Engineer: How does an antibody grip a surface that mixes exposed leucine and proline with charges of both signs? That is the problem at this site on xanthine-guanine phosphoribosyltransferase from Agrobacterium fabrum.

The target is: MSLPDKAFPVSWDQFHRDARALAWRLAGLDKEFRAIVCITRGGLVPAAIISRELNIRMIDTVCIATRHDYVNQGDTVLLKGVAPELTTDAGEGVLVVDDLTDTGKTALEVREMLPRAHFACVYAKPKGVPTIDTFVTEVSQDTWIYFPWDMGFTYQEPIAKGSRG

The starting Fv is: VH: EVQLQQSGPELVKPGASVKMSCKASGYTFEDDAFNWVKQSHGKSLEWIGRIDAQNGKTFYNQKFKGKATLTVDKSSRTAHMELRSLTSADSALYFCVRTKYYKPTLFKYWGQGTTVTVSS VL: DILLTQSPAILSVSPGERVSFSCRASQSIKIVLHWYQQRTNGSPRLVIKYALFLQSGIPSRFSGSGSGTDFTLSINSVESEDIADYYCQQSYSYLPTFGGGTKLEIK

Structure prediction before any mutation:
């Protein structure tokens, strides 16, 4: 398998360290967060780590997908919004977490719901940086990030299937 | 594309009330929220309030509480705003603006406006 | 309430010139600021969202910049169709507020 010229593969160990670095930066902000809203799916893993590190027990999700039909070509669709109590004071005190901001489109969709929330990503690309408040590592716009949970996207035949002959 | 059709101009006397309408078309069913924005002659825009179409929940700019009343008729996809106890200060252009209830403050879809003129 | 102050009140330029519109917020609103164009007898039309991002269908000669308290809308080569009033609006708080507007004229 060949990687692009600008690949950024991330091991589980590296991701854990980077997510903890994000938690340290968030802790240093002298802010209290009453809840985490993770942007699914990429936000699930870093949200679990940050929740533990910052002792934030209230975790909600926001689920946004791309819908492809003649009415909604290329548009995003809200599959699941946030709990109404999290929209209080325009989301003040809420921490929104994702793994990566690329173009910033997803972050803007969520910020429309929670304009005063604090947006955090582990990694950021230049087009996405203006849409978030805190991140750990910036990579170039054309860098391909291979997250540890994506490293098995190449199908491997099961051992049992290949031994049947 | 979503389109908003507002009711026609109103010429009314001081002290009276007026009720204007804003009808939505398109395929956004229960997610709509209807905002109302006042534009005084040649001047600033002021947000009056919002009503969520699904449940009729209202949010008002405190300045307009008691002046404006927002309602919605789900079956006809029509929002209404009633202004009461009209004075010359209420003469303005009133816009209806459609948003989603979960994205309430990015004003993308505007009606054509309803002019209210208060004169004796 | 978050106050938005637009300046100048009127901009007069020749066709093809670059023009810039200023909006200042009374407190930091991060990037939660939007720009609208309103032509005579028309409804406001969203041009720039979140300070920086061009709305679909708006010509690329329009751009936005700024964050925090100071925001700018720019047109890099003004055309006659750009004659309009321009408004900034914040949605950082639960009470959206608008600036007073800047009128663009062609000399």
């Amino acid at each position: 398998m060949s990687l692009p010229d600008k690949a950024f593969p991330v091991s589980w160990d590296q991701f854990h360290r980077d997510a903890r670095a994000l938690a340290w930066r968030l802790a240093g902000l002298d802010k209290e967060f009453r809840a985490i809203v993770c942007i699914t799916r990429g936000g699930l893993v870093p949200a679990a780590i940050i929740s533990r590190e910052l002792n934030i027990r209230m975790i909600d999700t926001v689920c946004i997908a791309t819908r492809h039909d003649y009415v909604n070509q290329g548009d995003t669709v809200l599959l699941k919004g946030v709990a109404p109590e999290l929209t209080t004071d325009a989301g003040e005190g809420v921490l929104v977490v994702d793994d990566l901001t690329d173009t910033g489109k997803t972050a803007l969709e969520v910020r429309e719901m929670l304009p005063r929330a604090h947006f955090a990503c582990v990694y950021a690309k230049p087009k996405g940086v203006p849409t978030i408040d805190t991140f750990v590592t910036e990579v170039s716009q054309d860098t391909w990030i291979y997250f540890p949970w994506d490293m098995g996207f190449t199908y491997q035949e099961p051992i049992a299937k290949g031994s049947r002959g | 594309e979503v389109q908003l059709q507002q009711s026609g101009p109103e010429l009314v006397k001081p002290g009276a009330s007026v009720k204007m309408s804003c009808k939505a078309s398109g395929y956004t069913f229960e997610d709509d929220a209807f905002n109302w924005v006042k534009q005084s002659h040649g001047k600033s825009l002021e947000w009056i309030g919002r009503i969520d179409a699904q449940n009729g929940k209202t949010f008002y700019n405190q300045k307009f509480k008691g002046k404006a009343t927002l309602t919605v008729d789900k079956s006809s996809r029509t929002a209404h705003m009633e202004l009461r106890s009209l004075t010359s200060a209420d003469s303005a252009l009133y816009f209806c603006v459609r948003t989603k209830y979960y994205k309430p403050t990015l004003f993308k879809y505007w009606g054509q406006g309803t002019t209210v003129t208060v004169s004796s | 309430d978050i106050l938005l102050t637009q300046s100048p009140a009127i901009l007069s330029v020749s066709p093809g010139e670059r023009v810039s519109f200023s909006c200042r917020a009374s407190q930091s609103i991060k990037i939660v600021l939007h720009w609208y164009q309103q032509r005579t007898n028309g409804s406001p039309r969203l041009v720039i969202k979140y300070a920086l991002f061009l709305q679909s269908g708006i010509p690329s000669r329009f751009s936005g910049s700024g964050s925090g308290t100071d925001f700018t809308l720019s047109i890099n080569s003004v055309e006659s169709e750009d004659i309009a009033d321009y408004y900034c609006q914040q949605s950082y708080s639960y009470l959206p507020t608008f600036g007073g507007g800047t009128k663009l004229e062609i000399k």

Analyst: It has to cover the nonpolar patches while leaving the charges a partner or access to water. The structures and effects I describe are computed, not measured, and real binding may differ. Numbering is sequential along each chain.

Engineer: Which way does affinity move with glutamate in place of light Tyr92?

Analyst: Sharply downward, by prediction. In CDR-L3, the tyrosine lies against target Pro115 and Arg116; with glutamate, the complex has no dependable modelled arrangement. A carboxylate might seem to suit arginine, but the ring's broad surface probably matters more. The starting design remains the incumbent.

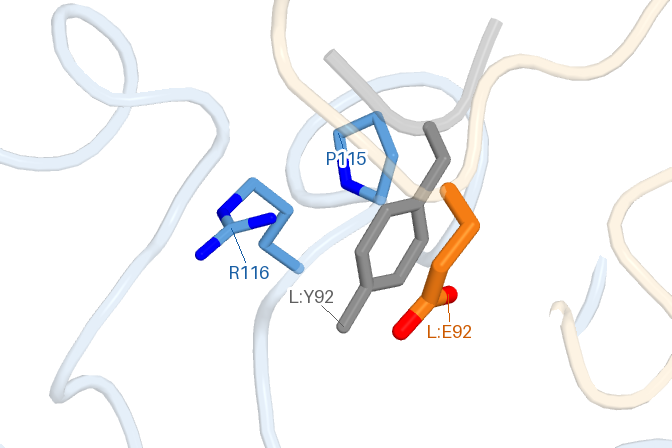
Glutamate in place of light Tyr92 near target Pro115 and Arg116, with the old side chain gray, the new one orange and target residues blue. Each close-up shows one of several predicted models, with close polar atoms joined by dashes; the description keeps to bonds found in a majority of the models.

Engineer: Will glutamate in place of light Gln55 let the binder engage more strongly?

Analyst: Yes, more strongly, the prediction says. Neither side chain at this CDR-L2 position keeps a stable contact with the target, so the contacts leave the gain unexplained. This variant becomes the incumbent.

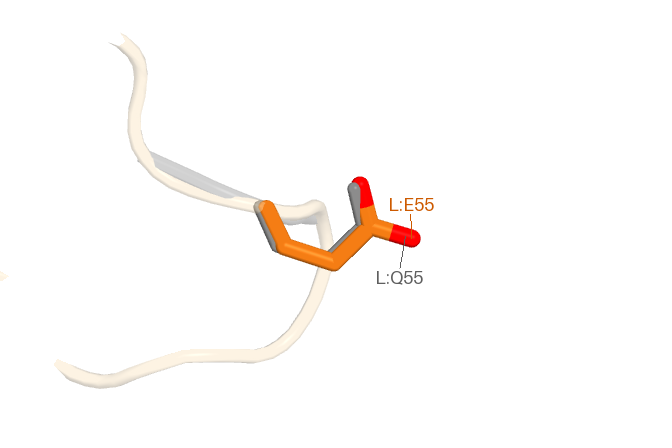
Glutamate in place of light Gln55, with no target residue near enough to draw.

Engineer: How does phenylalanine in place of light Tyr50 affect the bound state?

Analyst: It is predicted to be stabilised. This CDR-L2 tyrosine rests on target Leu108 and Glu112 and hydrogen-bonds to the latter's backbone. Phenylalanine gives up that bond, keeps the packing and adds Arg111. I infer that a plain ring settles better against the leucine and the carbon stems of the charged helix residues. The substitution is kept.

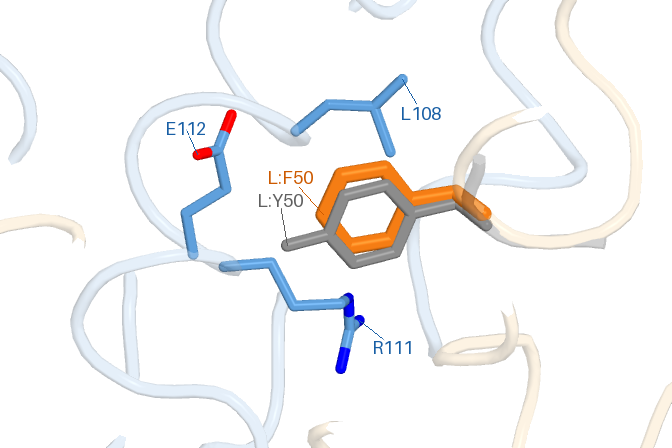
Phenylalanine in place of light Tyr50, with target Leu108, Arg111 and Glu112.

Engineer: Predict the shift in affinity with alanine in place of light Ile31.

Analyst: Downward; affinity likely drops a long way. The CDR-L1 isoleucine only grazes target Leu108, Pro130 and Thr131, and alanine holds none of them. Such faint contacts hardly account for the loss, so isoleucine may also support the loop's shape. It stays.

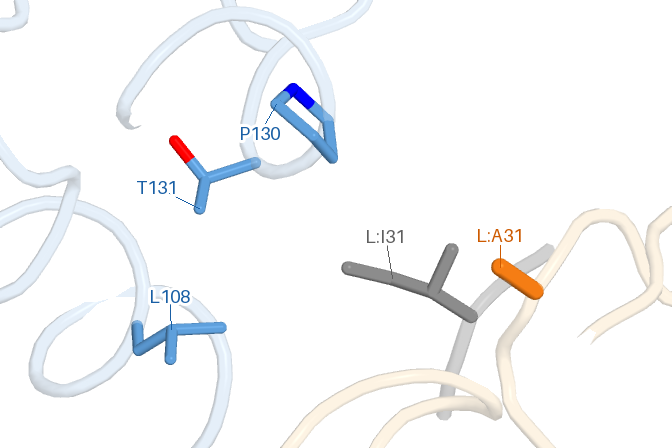
Alanine in place of light Ile31, with target Leu108, Pro130 and Thr131.

Engineer: Is phenylalanine in place of heavy Tyr109 tolerated?

Analyst: Yes, with predicted affinity about unchanged. A glancing contact from CDR-H3 to target Gln73 disappears, while heavy Tyr27 comes to lie against target Tyr70. The hydroxyl seems dispensable, but the incumbent stands.

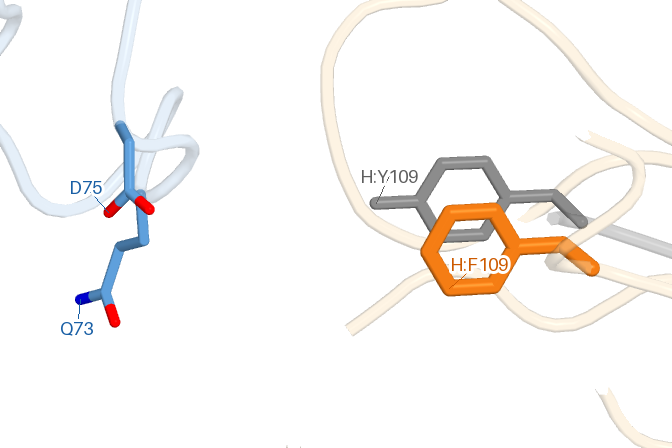
Phenylalanine in place of heavy Tyr109, with target Gln73 and Asp75.

Engineer: Might threonine in place of light Ile31 bind more poorly?

Analyst: Yes, much poorer binding is expected. Threonine brushes target Pro130 but loses Leu108 and Thr131. It branches like isoleucine yet is shorter and polar, so branching alone is apparently insufficient. Isoleucine is retained.

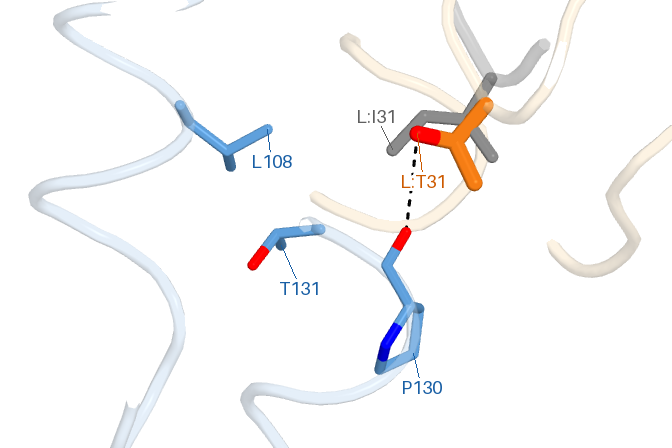
Threonine in place of light Ile31, with target Leu108, Pro130 and Thr131.

Engineer: Where does affinity go with arginine in place of heavy Lys108?

Analyst: It stays about put in the prediction. The CDR-H3 lysine just reaches target Gln73, and arginine finds no lasting partner. Trading positive charges at the rim seems to matter little, and lysine stays.

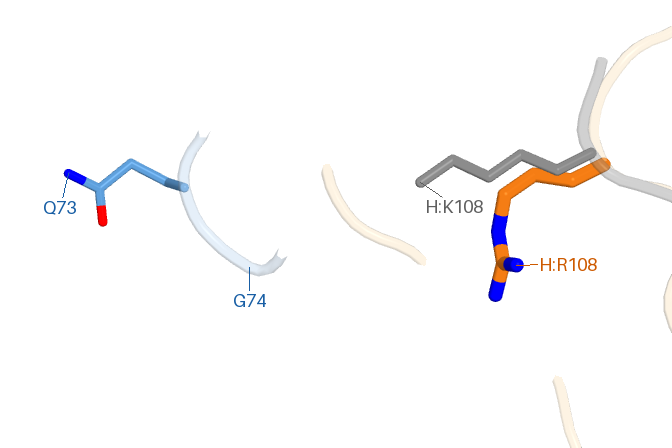
Arginine in place of heavy Lys108, with target Gln73 and Gly74.

Engineer: Will arginine in place of heavy Tyr27 strengthen engagement?

Analyst: No, it should bind about as strongly. Neither the incumbent's CDR-H1 tyrosine nor the arginine touches the target consistently, which may explain why such different side chains fare alike. The substitution is dropped.

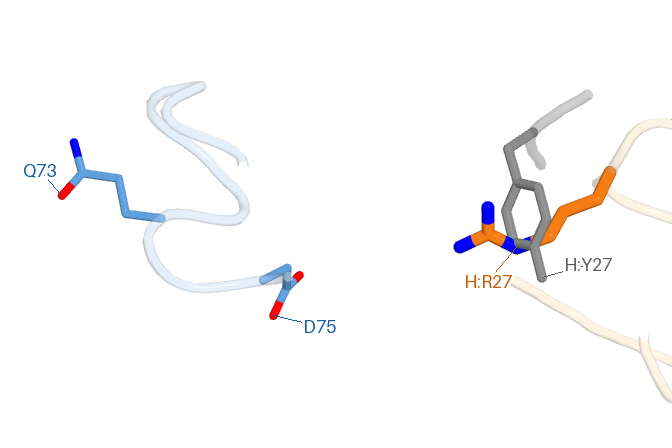
Arginine in place of heavy Tyr27, with target Gln73 and Asp75.

Engineer: What happens to the bound state with asparagine in place of heavy Lys103 and glutamate in place of light Phe53?

Analyst: It is predicted to be severely destabilised. In the incumbent, the CDR-H3 lysine forms a salt bridge with target Glu109 and leans on Glu112, while the CDR-L2 phenylalanine covers Leu108 and Thr131. The variant cannot be placed reliably on the target. Losing the charge pair or putting a carboxylate beside leucine could each be costly, but their effects cannot be separated. Neither is kept.

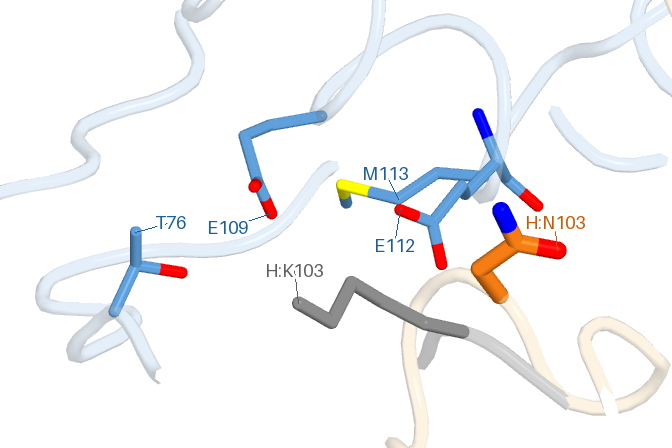
Asparagine in place of heavy Lys103, overlaid on the earlier design's pose, with target Thr76, Glu109, Glu112 and Met113.

Engineer: Predict the shift with tryptophan in place of light Tyr92 and asparagine in place of light Ser93.

Analyst: Upward; affinity likely rises. Tryptophan lies on target Pro115 and Arg116 as tyrosine does, and asparagine adds a faint touch on Ala90 to serine's on Arg116. A broader ring plausibly suits proline and arginine, consistent with the glutamate result, but neither substitution can take sole credit. Both enter the incumbent.

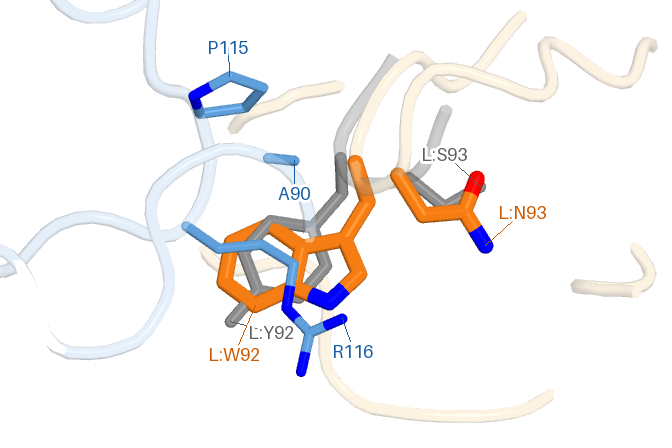
Tryptophan and asparagine in place of light Tyr92 and Ser93, with target Ala90, Pro115 and Arg116.

Engineer: Is proline in place of light Ile31 tolerated?

Analyst: No, predicted affinity is lost. Proline skims target Pro130 and no longer reaches Leu108 or Thr131. Although nonpolar, it is compact and constrains the backbone, so it probably cannot reproduce isoleucine's fit. The incumbent holds.

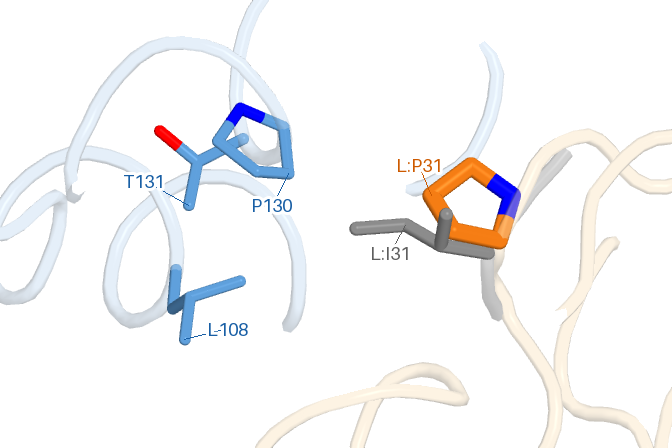
Proline in place of light Ile31, with target Leu108, Pro130 and Thr131.

Engineer: Might asparagine in place of heavy Pro104 bind more poorly?

Analyst: No; predicted binding is similar. Both residues sit lightly against target Glu112, suggesting that this CDR-H3 position does not need proline's rigidity. With no gain, proline stays.

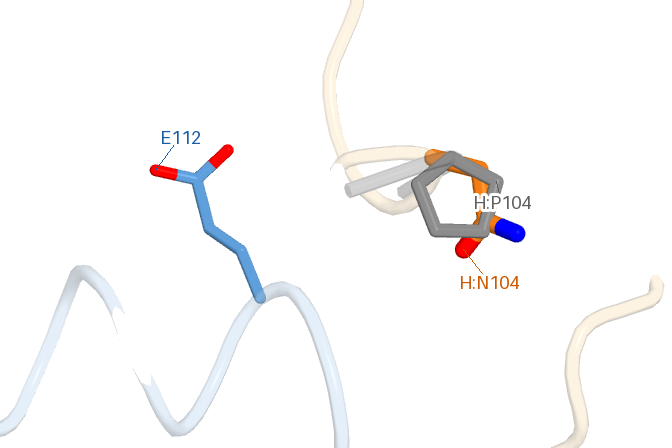
Asparagine in place of heavy Pro104, with target Glu112.

Engineer: Which way does affinity move with tyrosine in place of light Ile31?

Analyst: Downward, as modelled. Tyrosine presses against target Leu108, Arg111 and Thr131, hydrogen-bonding to Arg111 and the backbone of Thr131. These richer contacts do not explain a loss. Since smaller, polar and larger replacements all fare worse, I infer that isoleucine's particular shape matters, and it remains.

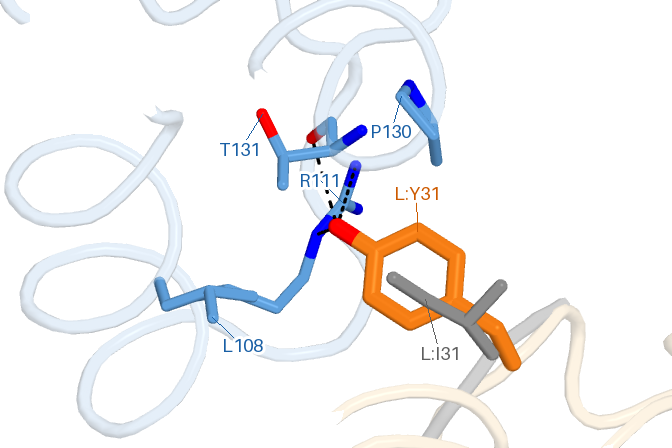
Tyrosine in place of light Ile31, with target Leu108, Arg111, Pro130 and Thr131.

Engineer: Will glutamine in place of heavy Tyr102 let the binder engage more strongly?

Analyst: No, about as strongly, by prediction. The CDR-H3 tyrosine meets target Leu78 and Met113, whereas glutamine keeps only Leu78. A ring seems optional here, and the incumbent is unchanged.

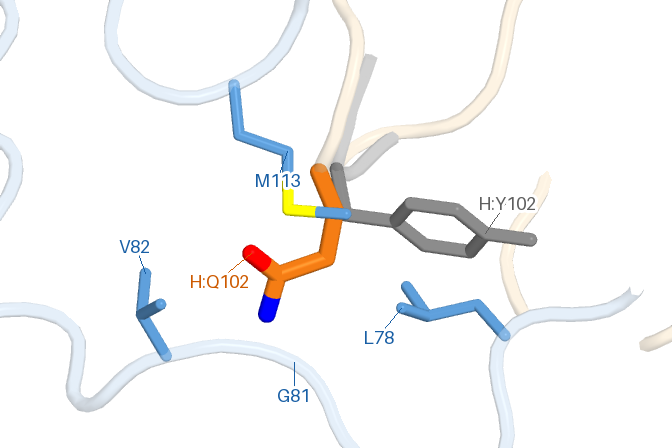
Glutamine in place of heavy Tyr102, with target Leu78, Gly81, Val82 and Met113.

Engineer: Which design comes out best overall?

Analyst: The one carrying light Phe50, Glu55, Trp92 and Asn93, with the heavy chain unaltered. It is predicted to bind far better than the start, through a confidently modelled interface.

Its sequences are: VH: EVQLQQSGPELVKPGASVKMSCKASGYTFEDDAFNWVKQSHGKSLEWIGRIDAQNGKTFYNQKFKGKATLTVDKSSRTAHMELRSLTSADSALYFCVRTKYYKPTLFKYWGQGTTVTVSS VL: DILLTQSPAILSVSPGERVSFSCRASQSIKIVLHWYQQRTNGSPRLVIKFALFLESGIPSRFSGSGSGTDFTLSINSVESEDIADYYCQQSWNYLPTFGGGTKLEIK

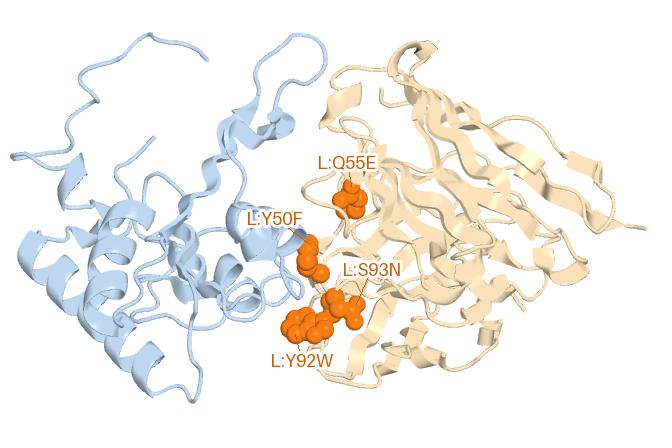
The final complex, with the target pale blue, the binder pale orange and side chains that differ from the start as orange spheres.

Engineer: What does this target want from a binder?

Analyst: The predictions favor aromatic cover from the light chain: phenylalanine at 50 over target Leu108, Arg111 and Glu112, and a large ring at 92 over Pro115 and Arg116. They favor isoleucine at light 31 and, for unclear reasons, glutamate at light 55. Heavy Lys103, pairing with target Glu109 and Glu112, and light Phe53, covering Leu108 and Thr131, look worth preserving, though they are only tested together. Heavy 27, 102, 104, 108 and 109 accept the substitutions tried without gain. The predictions argue against glutamate at light 92, replacing light Ile31, and assuming that extra hydrogen bonds mean tighter binding.